Interviewer: The starting design is a 64-residue minibinder, and its target is a Vibrio protein containing a DNA-directed RNA polymerase subunit alpha C-terminal domain.

The target sequence, possibly just one domain, is: MKKQYLVSNHSFIQRSIKGLVIPPYAKDIPVSESLFNELKLLYPNILKYKVVEGEETQQSQEPEAEKATQKDALTLVAELELSASVNKALQTAQITEISQLTEMTSEDVIAVKGIAEAGLNEIVAALNAIGLTLKEGE

The starting binder is: QNYRPMIRYAMREAIRYLRLYNRSTSPRDRIIYMKYVDIYDEVVVKLRDEEEREEGARRFRALQ

Backbone model:
Amino acid sequence: MKKQYLVSNHSFIQRSIKGLVIPPYAKDIPVSESLFNELKLLYPNILKYKVVEGEETQQSQEPEAEKATQKDALTLVAELELSASVNKALQTAQITEISQLTEMTSEDVIAVKGIAEAGLNEIVAALNAIGLTLKEGE
Amino acid sequence: QNYRPMIRYAMREAIRYLRLYNRSTSPRDRIIYMKYVDIYDEVVVKLRDEEEREEGARRFRALQ
């Protein structure tokens, strides 16, 4: 019986080690035993660790099948954990995808009905949490 | 307990220090900033885990 070493990221921050990228909220990423043990030393409290018996997660499609898990975490504005008022304002303006936010300047965001300076600050902070920014404007 | 304001605060602090880390060229300052990022990131994870446990307990009682 081969063991499977799985790591899940319970953090909103991406972590990288030795070429392995662990996206925000990624679940059950297979890693080598060596890397598994190294990650437990580095990130004992923000990553979760699981060992399972079997080979099902070692199917050859694991790395190519899905950037979908990362894509899902980065696609919807609702996943940014914004306040209810900011979420409502963006949804009312039909801004539901993060890619729409990253194409807006800070001036464009503040122009959205229902978003003031505090709402803009929340949006900027949430985007920066996942490595993104609003569009650079003048 | 209302965990959302505490989670939001910790996320903002982690993001603020991550921005400082990314903009700094000082090796000493980068080490310090990343330590603060890690501290607040752990707080976010801990608070979210606790919020989830309390929500689970609430749902269990509602099923009784």

How does it sit?

Designer: Every structure and effect here comes from computational prediction, with nothing measured. Met11, Ala14 and Ile15 of binder helix 1 join Val44 of helix 2 around target Phe12. Along helix 2, Asp38 and Asp41 form salt bridges with target Arg15, and Asp49 forms one with target Lys48. This design is our reference until a mutant beats it and takes over.

Interviewer: N22R changes Asn22 in helix 1, which has no consistent target contact. Is predicted binding enhanced?

Designer: Yes, enhanced. The binder shifts position, but Arg22 finds no lasting partner either, so the contacts don't explain the gain. N22R is carried forward into the reference.

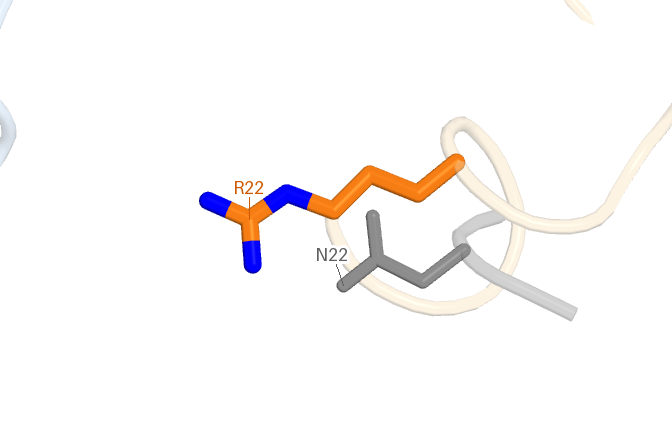
N22R, with the old side chain gray and the new one orange; target residues, blue in close-ups, are too distant to appear here. Throughout, dashed lines are the polar contacts of just the one model drawn; only those that persist from model to model count as bonds in the text.

Interviewer: In E42K/V44R, Glu42 was hydrogen-bonded to target Asn45, and Val44 lay against target Phe12. Is this mutant a weaker or stronger partner?

Designer: Far weaker, the prediction suggests, with no reliable placement on the target. Putting a charge against an aromatic ring's hydrophobic surroundings may be costly, as may reversing a charge on a helix that faces basic target residues. Either mutation could be responsible.

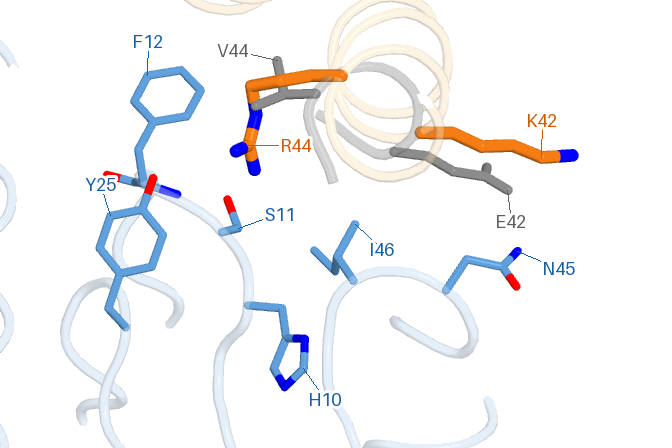
E42K/V44R overlaid on the reference pose, near target Phe12, Tyr25, Asn45 and Ile46.

Interviewer: Binder Val45 nestles against target His10, Ser11 and Ile46. Might you tell me whether V45Y makes a weaker binder?

Designer: Yes, a much weaker one is predicted, and no convincing complex forms. Valine's small, branched side chain probably fills a tight space that cannot take a tyrosine ring.

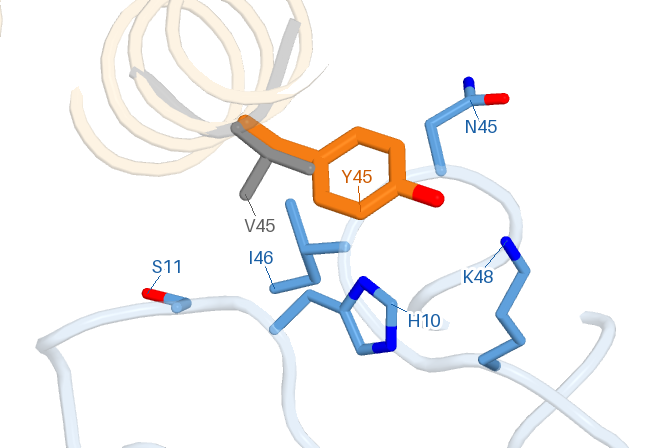
V45Y overlaid on the reference pose, beside target His10, Ser11 and Ile46.

Interviewer: D38W/D41A replaces both aspartates that pair with target Arg15. Asp41 also hydrogen-bonds to target Ser11 and touches target Ile13 and Ile46. Is binding enhanced?

Designer: No, predicted binding is greatly diminished, and the binder's position becomes uncertain. Leaving target Arg15 without either acidic partner is a plausible cause, though tryptophan's bulk could contribute.

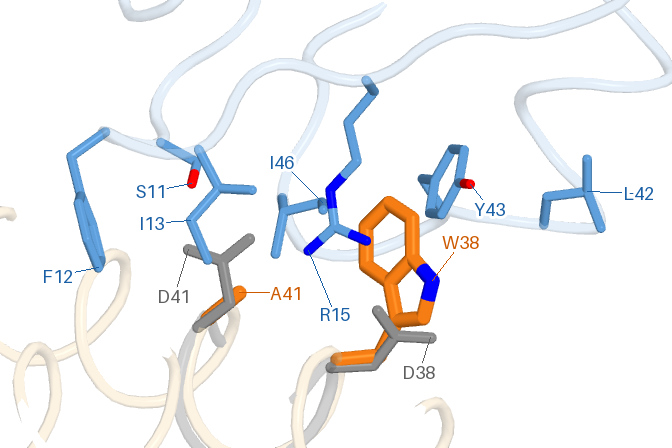
D38W/D41A overlaid on the reference pose, with target Ser11, Arg15, Tyr43 and Ile46.

Interviewer: R8N/D41S changes that same Asp41, plus Arg8 in helix 1, which forms salt bridges with target Glu79 and Glu81. A weaker or stronger partner?

Designer: Much weaker, as modelled, with no dependable binding arrangement. Asparagine and serine can still make hydrogen bonds, but neither is charged. I suspect the missing salt bridges, without knowing which helix suffers more.

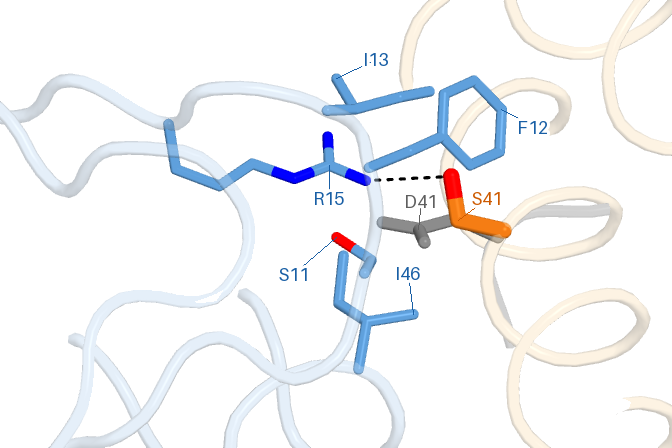
The D41S mutation of R8N/D41S, with target Ser11, Ile13, Arg15 and Ile46.

Interviewer: In the reference, Ile15 of helix 1 touches target Phe12 and Ile130. I wonder whether I15F weakens the binder.

Designer: Yes, it is expected to be far weaker. The binder moves, and Phe15 keeps target Phe12 but loses Ile130. Being hydrophobic is apparently not enough here, since a broad, rigid ring may fit poorly between those two target residues.

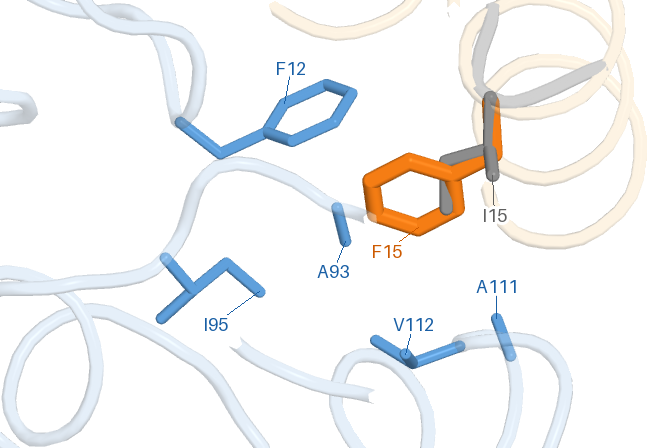
I15F, with the old binder superimposed on the new pose, near target Phe12, Ile95 and Val112.

Interviewer: M11N/R12M alters neighbours in helix 1: Met11 rests on target Phe12, and Arg12 on target Ala129 and Ile130. Does it enhance binding?

Designer: No, computed binding drops sharply, and the binder has no trustworthy position. Short, polar asparagine is probably a poor cover for the target's phenylalanine ring, but the loss of Arg12 could matter too.

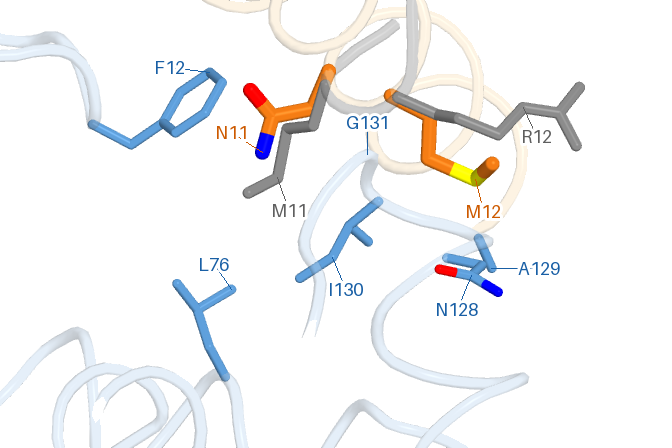
M11N/R12M overlaid on the reference pose, near target Phe12, Ala129 and Ile130.

Interviewer: D41W changes only the aspartate that links target Ser11 and Arg15. Is that a weaker or stronger partner?

Designer: Far weaker by prediction, with no well-defined complex. This time the effect belongs to position 41 alone. Tryptophan removes the charge and probably crowds the space beside target Ile13 and Ile46, so both size and chemistry may count.

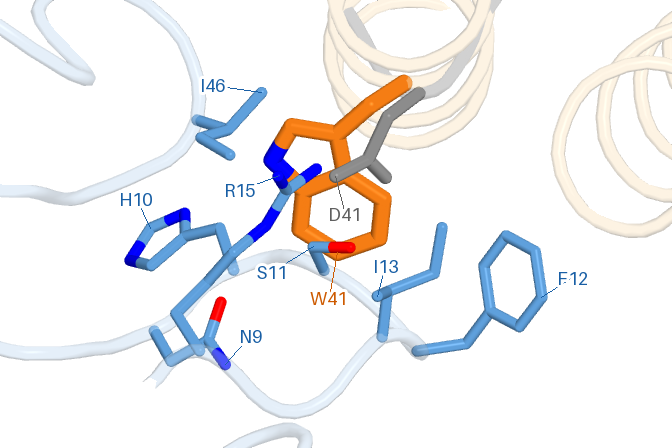
D41W overlaid on the reference pose, among target Ser11, Ile13, Arg15 and Ile46.

Interviewer: D41H/E42A replaces that aspartate and the glutamate bonded to target Asn45. Could you tell me if the binder is weaker?

Designer: Yes, very much weaker in the prediction, which cannot place it with confidence. Histidine is polar but is unlikely to replace a carboxylate opposite target Arg15, and alanine cannot make the side-chain hydrogen bond to Asn45. Their shares of the loss are unknown.

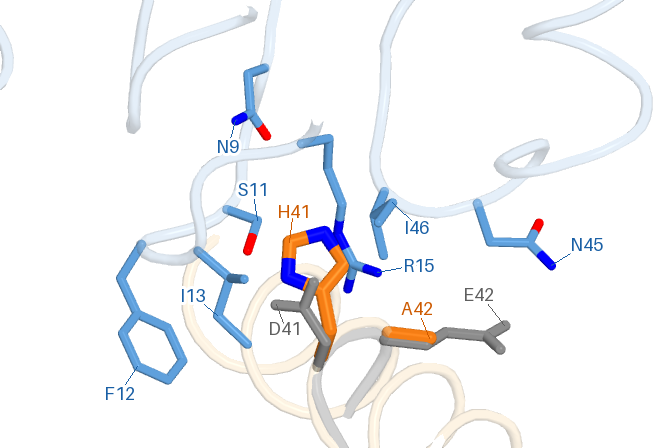
D41H/E42A overlaid on the reference pose, with target Ser11, Arg15 and Asn45.

Interviewer: What about E42F alone, where Glu42 both touches and hydrogen-bonds to target Asn45? Is binding enhanced?

Designer: No, modelled binding is diminished. The binder shifts, and Phe42 still leans on target Asn45, but without the hydrogen bond. That suggests the target's amide is better served by a polar partner than by a nonpolar ring.

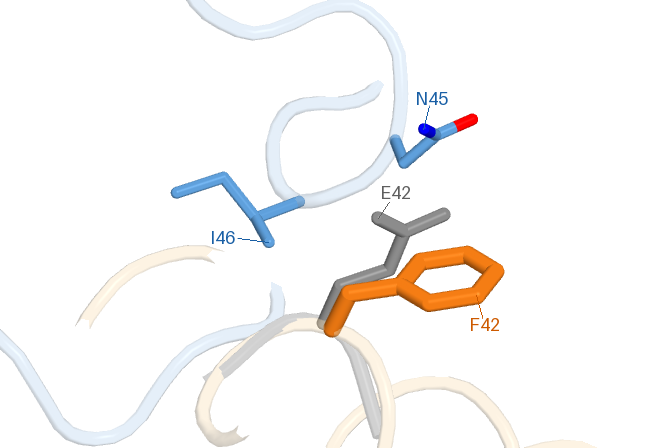
E42F, with the old binder superimposed on the new pose, beside target Asn45 and Ile46.

Interviewer: R8G/R12L replaces Arg8, paired with target Glu79 and Glu81, and Arg12, lying on target Ala129 and Ile130. Weaker or stronger?

Designer: Weaker, it appears from the prediction. The binder repositions, and neither new residue keeps hold of the target. Less positive charge near those glutamates may explain it, and glycine may also loosen helix 1.

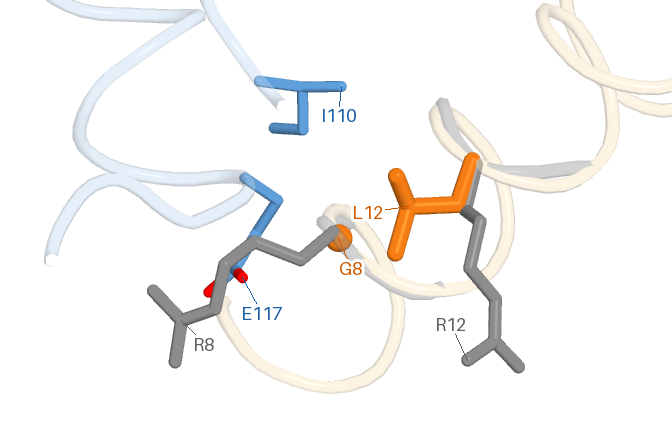
R8G/R12L, with the old binder superimposed on the new pose, near target Ile110 and Glu117.

Interviewer: In A14L/R48H, Ala14 only grazed target Phe12 and Ile13, while Arg48 rested on target Tyr25. I wonder, is this a weaker binder?

Designer: Yes, it is predicted to be weaker. Leu14 does settle against Phe12 and Ile13, but His48 has no regular contact. As the binder moves, its Arg12 gains a salt bridge to target Glu79, its Leu18 meets target Phe12, and its Arg19 meets target Glu81. However, binder Ile15 and Val44 both leave Phe12, so the new contacts seem not to repay the lost ones.

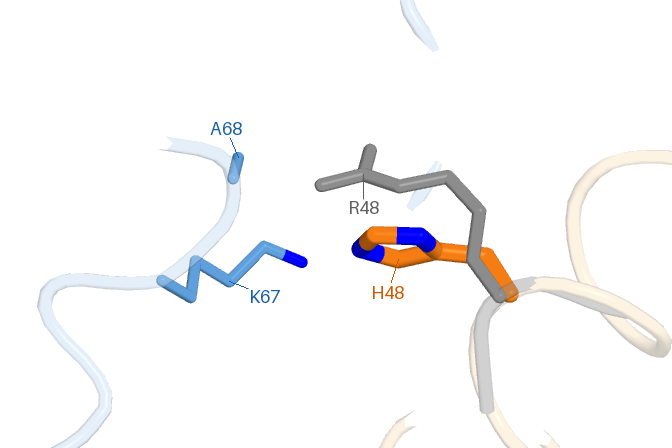
The R48H mutation of A14L/R48H, with the old binder superimposed on the new pose, near target Lys67 and Ala68.

Interviewer: I15M/R48N changes Ile15, which touches target Phe12 and Ile130, and that same Arg48 on target Tyr25. Is binding enhanced?

Designer: Yes, predicted binding is greatly enhanced. In a shifted pose, Met15 keeps both contacts and adds target Leu74, Leu80 and Glu81, while Asn48 just brushes target Tyr25 and Asp72. Binder Met11 also gains target Ala73 and Leu74, and binder Arg12 hydrogen-bonds to the backbone of target Ala78. Flexible methionine may reach into a hydrophobic patch that rigid phenylalanine could not, although neither mutation is tested alone. Both join N22R in the reference.

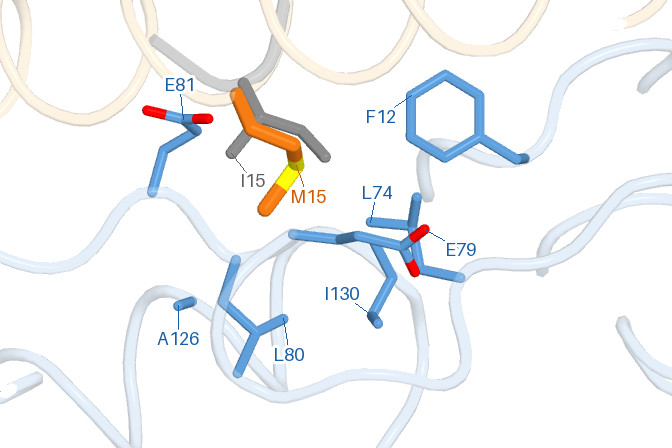
The I15M mutation of I15M/R48N, with the old binder superimposed on the new pose, among target Phe12, Leu74, Leu80 and Ile130.

Interviewer: Binder Arg22 now lies against target Ala125, and Asn48 has those light contacts with Tyr25 and Asp72. Is R22M/N48P a weaker or stronger partner?

Designer: Far weaker, as computed, and no clear docking emerges. Proline lacks the backbone hydrogen that a helix needs, so it may distort helix 2 even from a position with little contact. Removing Arg22 may add to the cost.

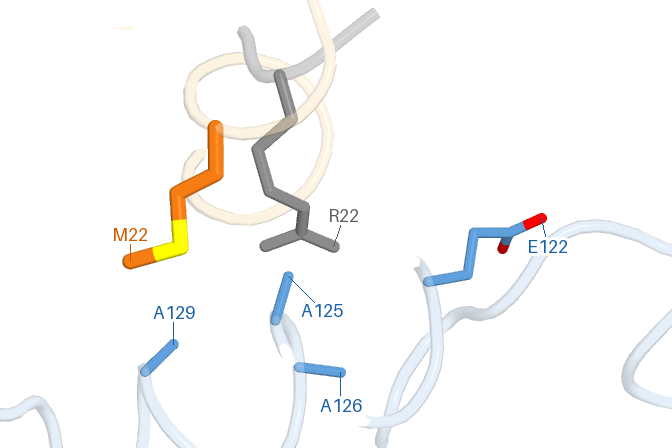
The R22M mutation of R22M/N48P, overlaid on the reference pose, near target Glu122, Ala125 and Ala129.

Interviewer: L18R/E52I replaces Leu18 in helix 1, which skims target Ile13 and Ala129, and Glu52 in helix 2, which forms a salt bridge with target Lys71. Might this make a weaker binder?

Designer: Yes, a far weaker one is expected. Arg18 only skims Ile13, and Ile52 finds no stable partner. The binder shifts, its Met11 leaves target Ala73 and Leu74, and its Arg12 loses the bond to target Ala78. The missing salt bridge, a new charge near nonpolar residues, or both may be responsible.

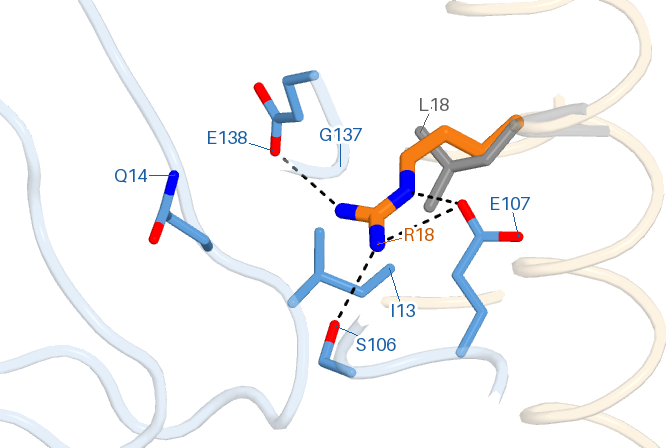
The L18R mutation of L18R/E52I, with the old binder superimposed on the new pose, near target Ile13, Gln14 and Glu107.

Interviewer: R22F/D41N changes Arg22, on target Ala125, and Asp41, bonded to target Ser11 and Arg15. Is binding enhanced?

Designer: No, it is greatly diminished in the prediction. Phe22 still touches Ala125, and Asn41 keeps the Ser11 hydrogen bond and the contacts with target Ile13 and Ile46. What disappears is the Arg15 salt bridge. Asparagine is nearly aspartate's shape, so this points to charge, consistent with every other mutant at position 41, though R22F could share the blame.

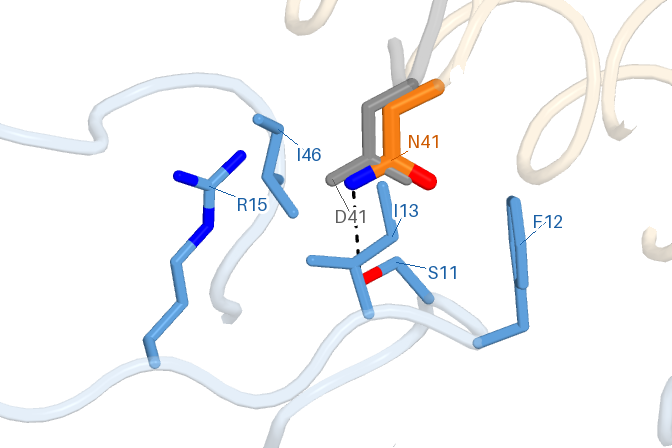
The D41N mutation of R22F/D41N, with target Ser11, Ile13, Arg15 and Ile46.

Interviewer: Which design comes out best overall?

Designer: I15M/N22R/R48N, which has a confidently modelled interface and is predicted to bind far better than the start.

Its sequence is: QNYRPMIRYAMREAMRYLRLYRRSTSPRDRIIYMKYVDIYDEVVVKLNDEEEREEGARRFRALQ

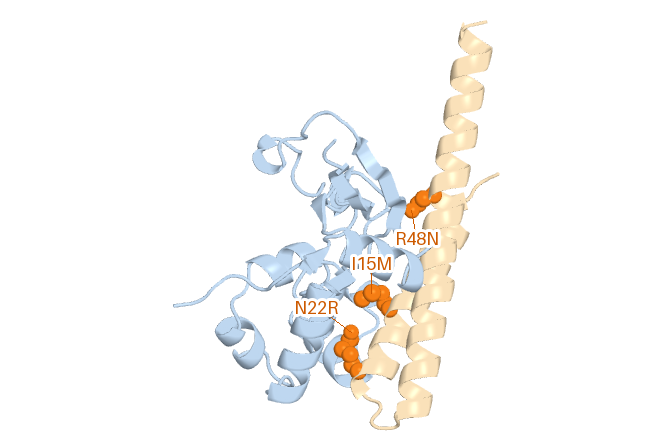
The whole final complex, with the target pale blue, the binder pale orange and the side chains changed by I15M/N22R/R48N as orange spheres.

Interviewer: So what does this target want from a binder?

Designer: On helix 2, the predictions favor acidic side chains beside compact hydrophobic ones. Asp41 has the most support, holding target Ser11 and sharing target Arg15 with Asp38. Glu42 suits target Asn45, while Asp49 and Glu52 pair with target Lys48 and Lys71. Val44 covers target Phe12, and Val45 fits against target His10, Ser11 and Ile46.

On helix 1, they favor flexible hydrophobic side chains, with Met11 and Met15 spanning target Phe12 and Leu74. Arginines flank them: binder Arg12 and Arg19 engage the region of target Glu81, and arginine at 22 does better than asparagine, for no clear reason.

They disfavor aromatic rings at binder positions 15, 41, 42 and 45. On the less certain evidence of paired mutations, they also argue against neutralizing Asp41, putting polar or charged groups at 11, 18 or 44, and placing proline in helix 2.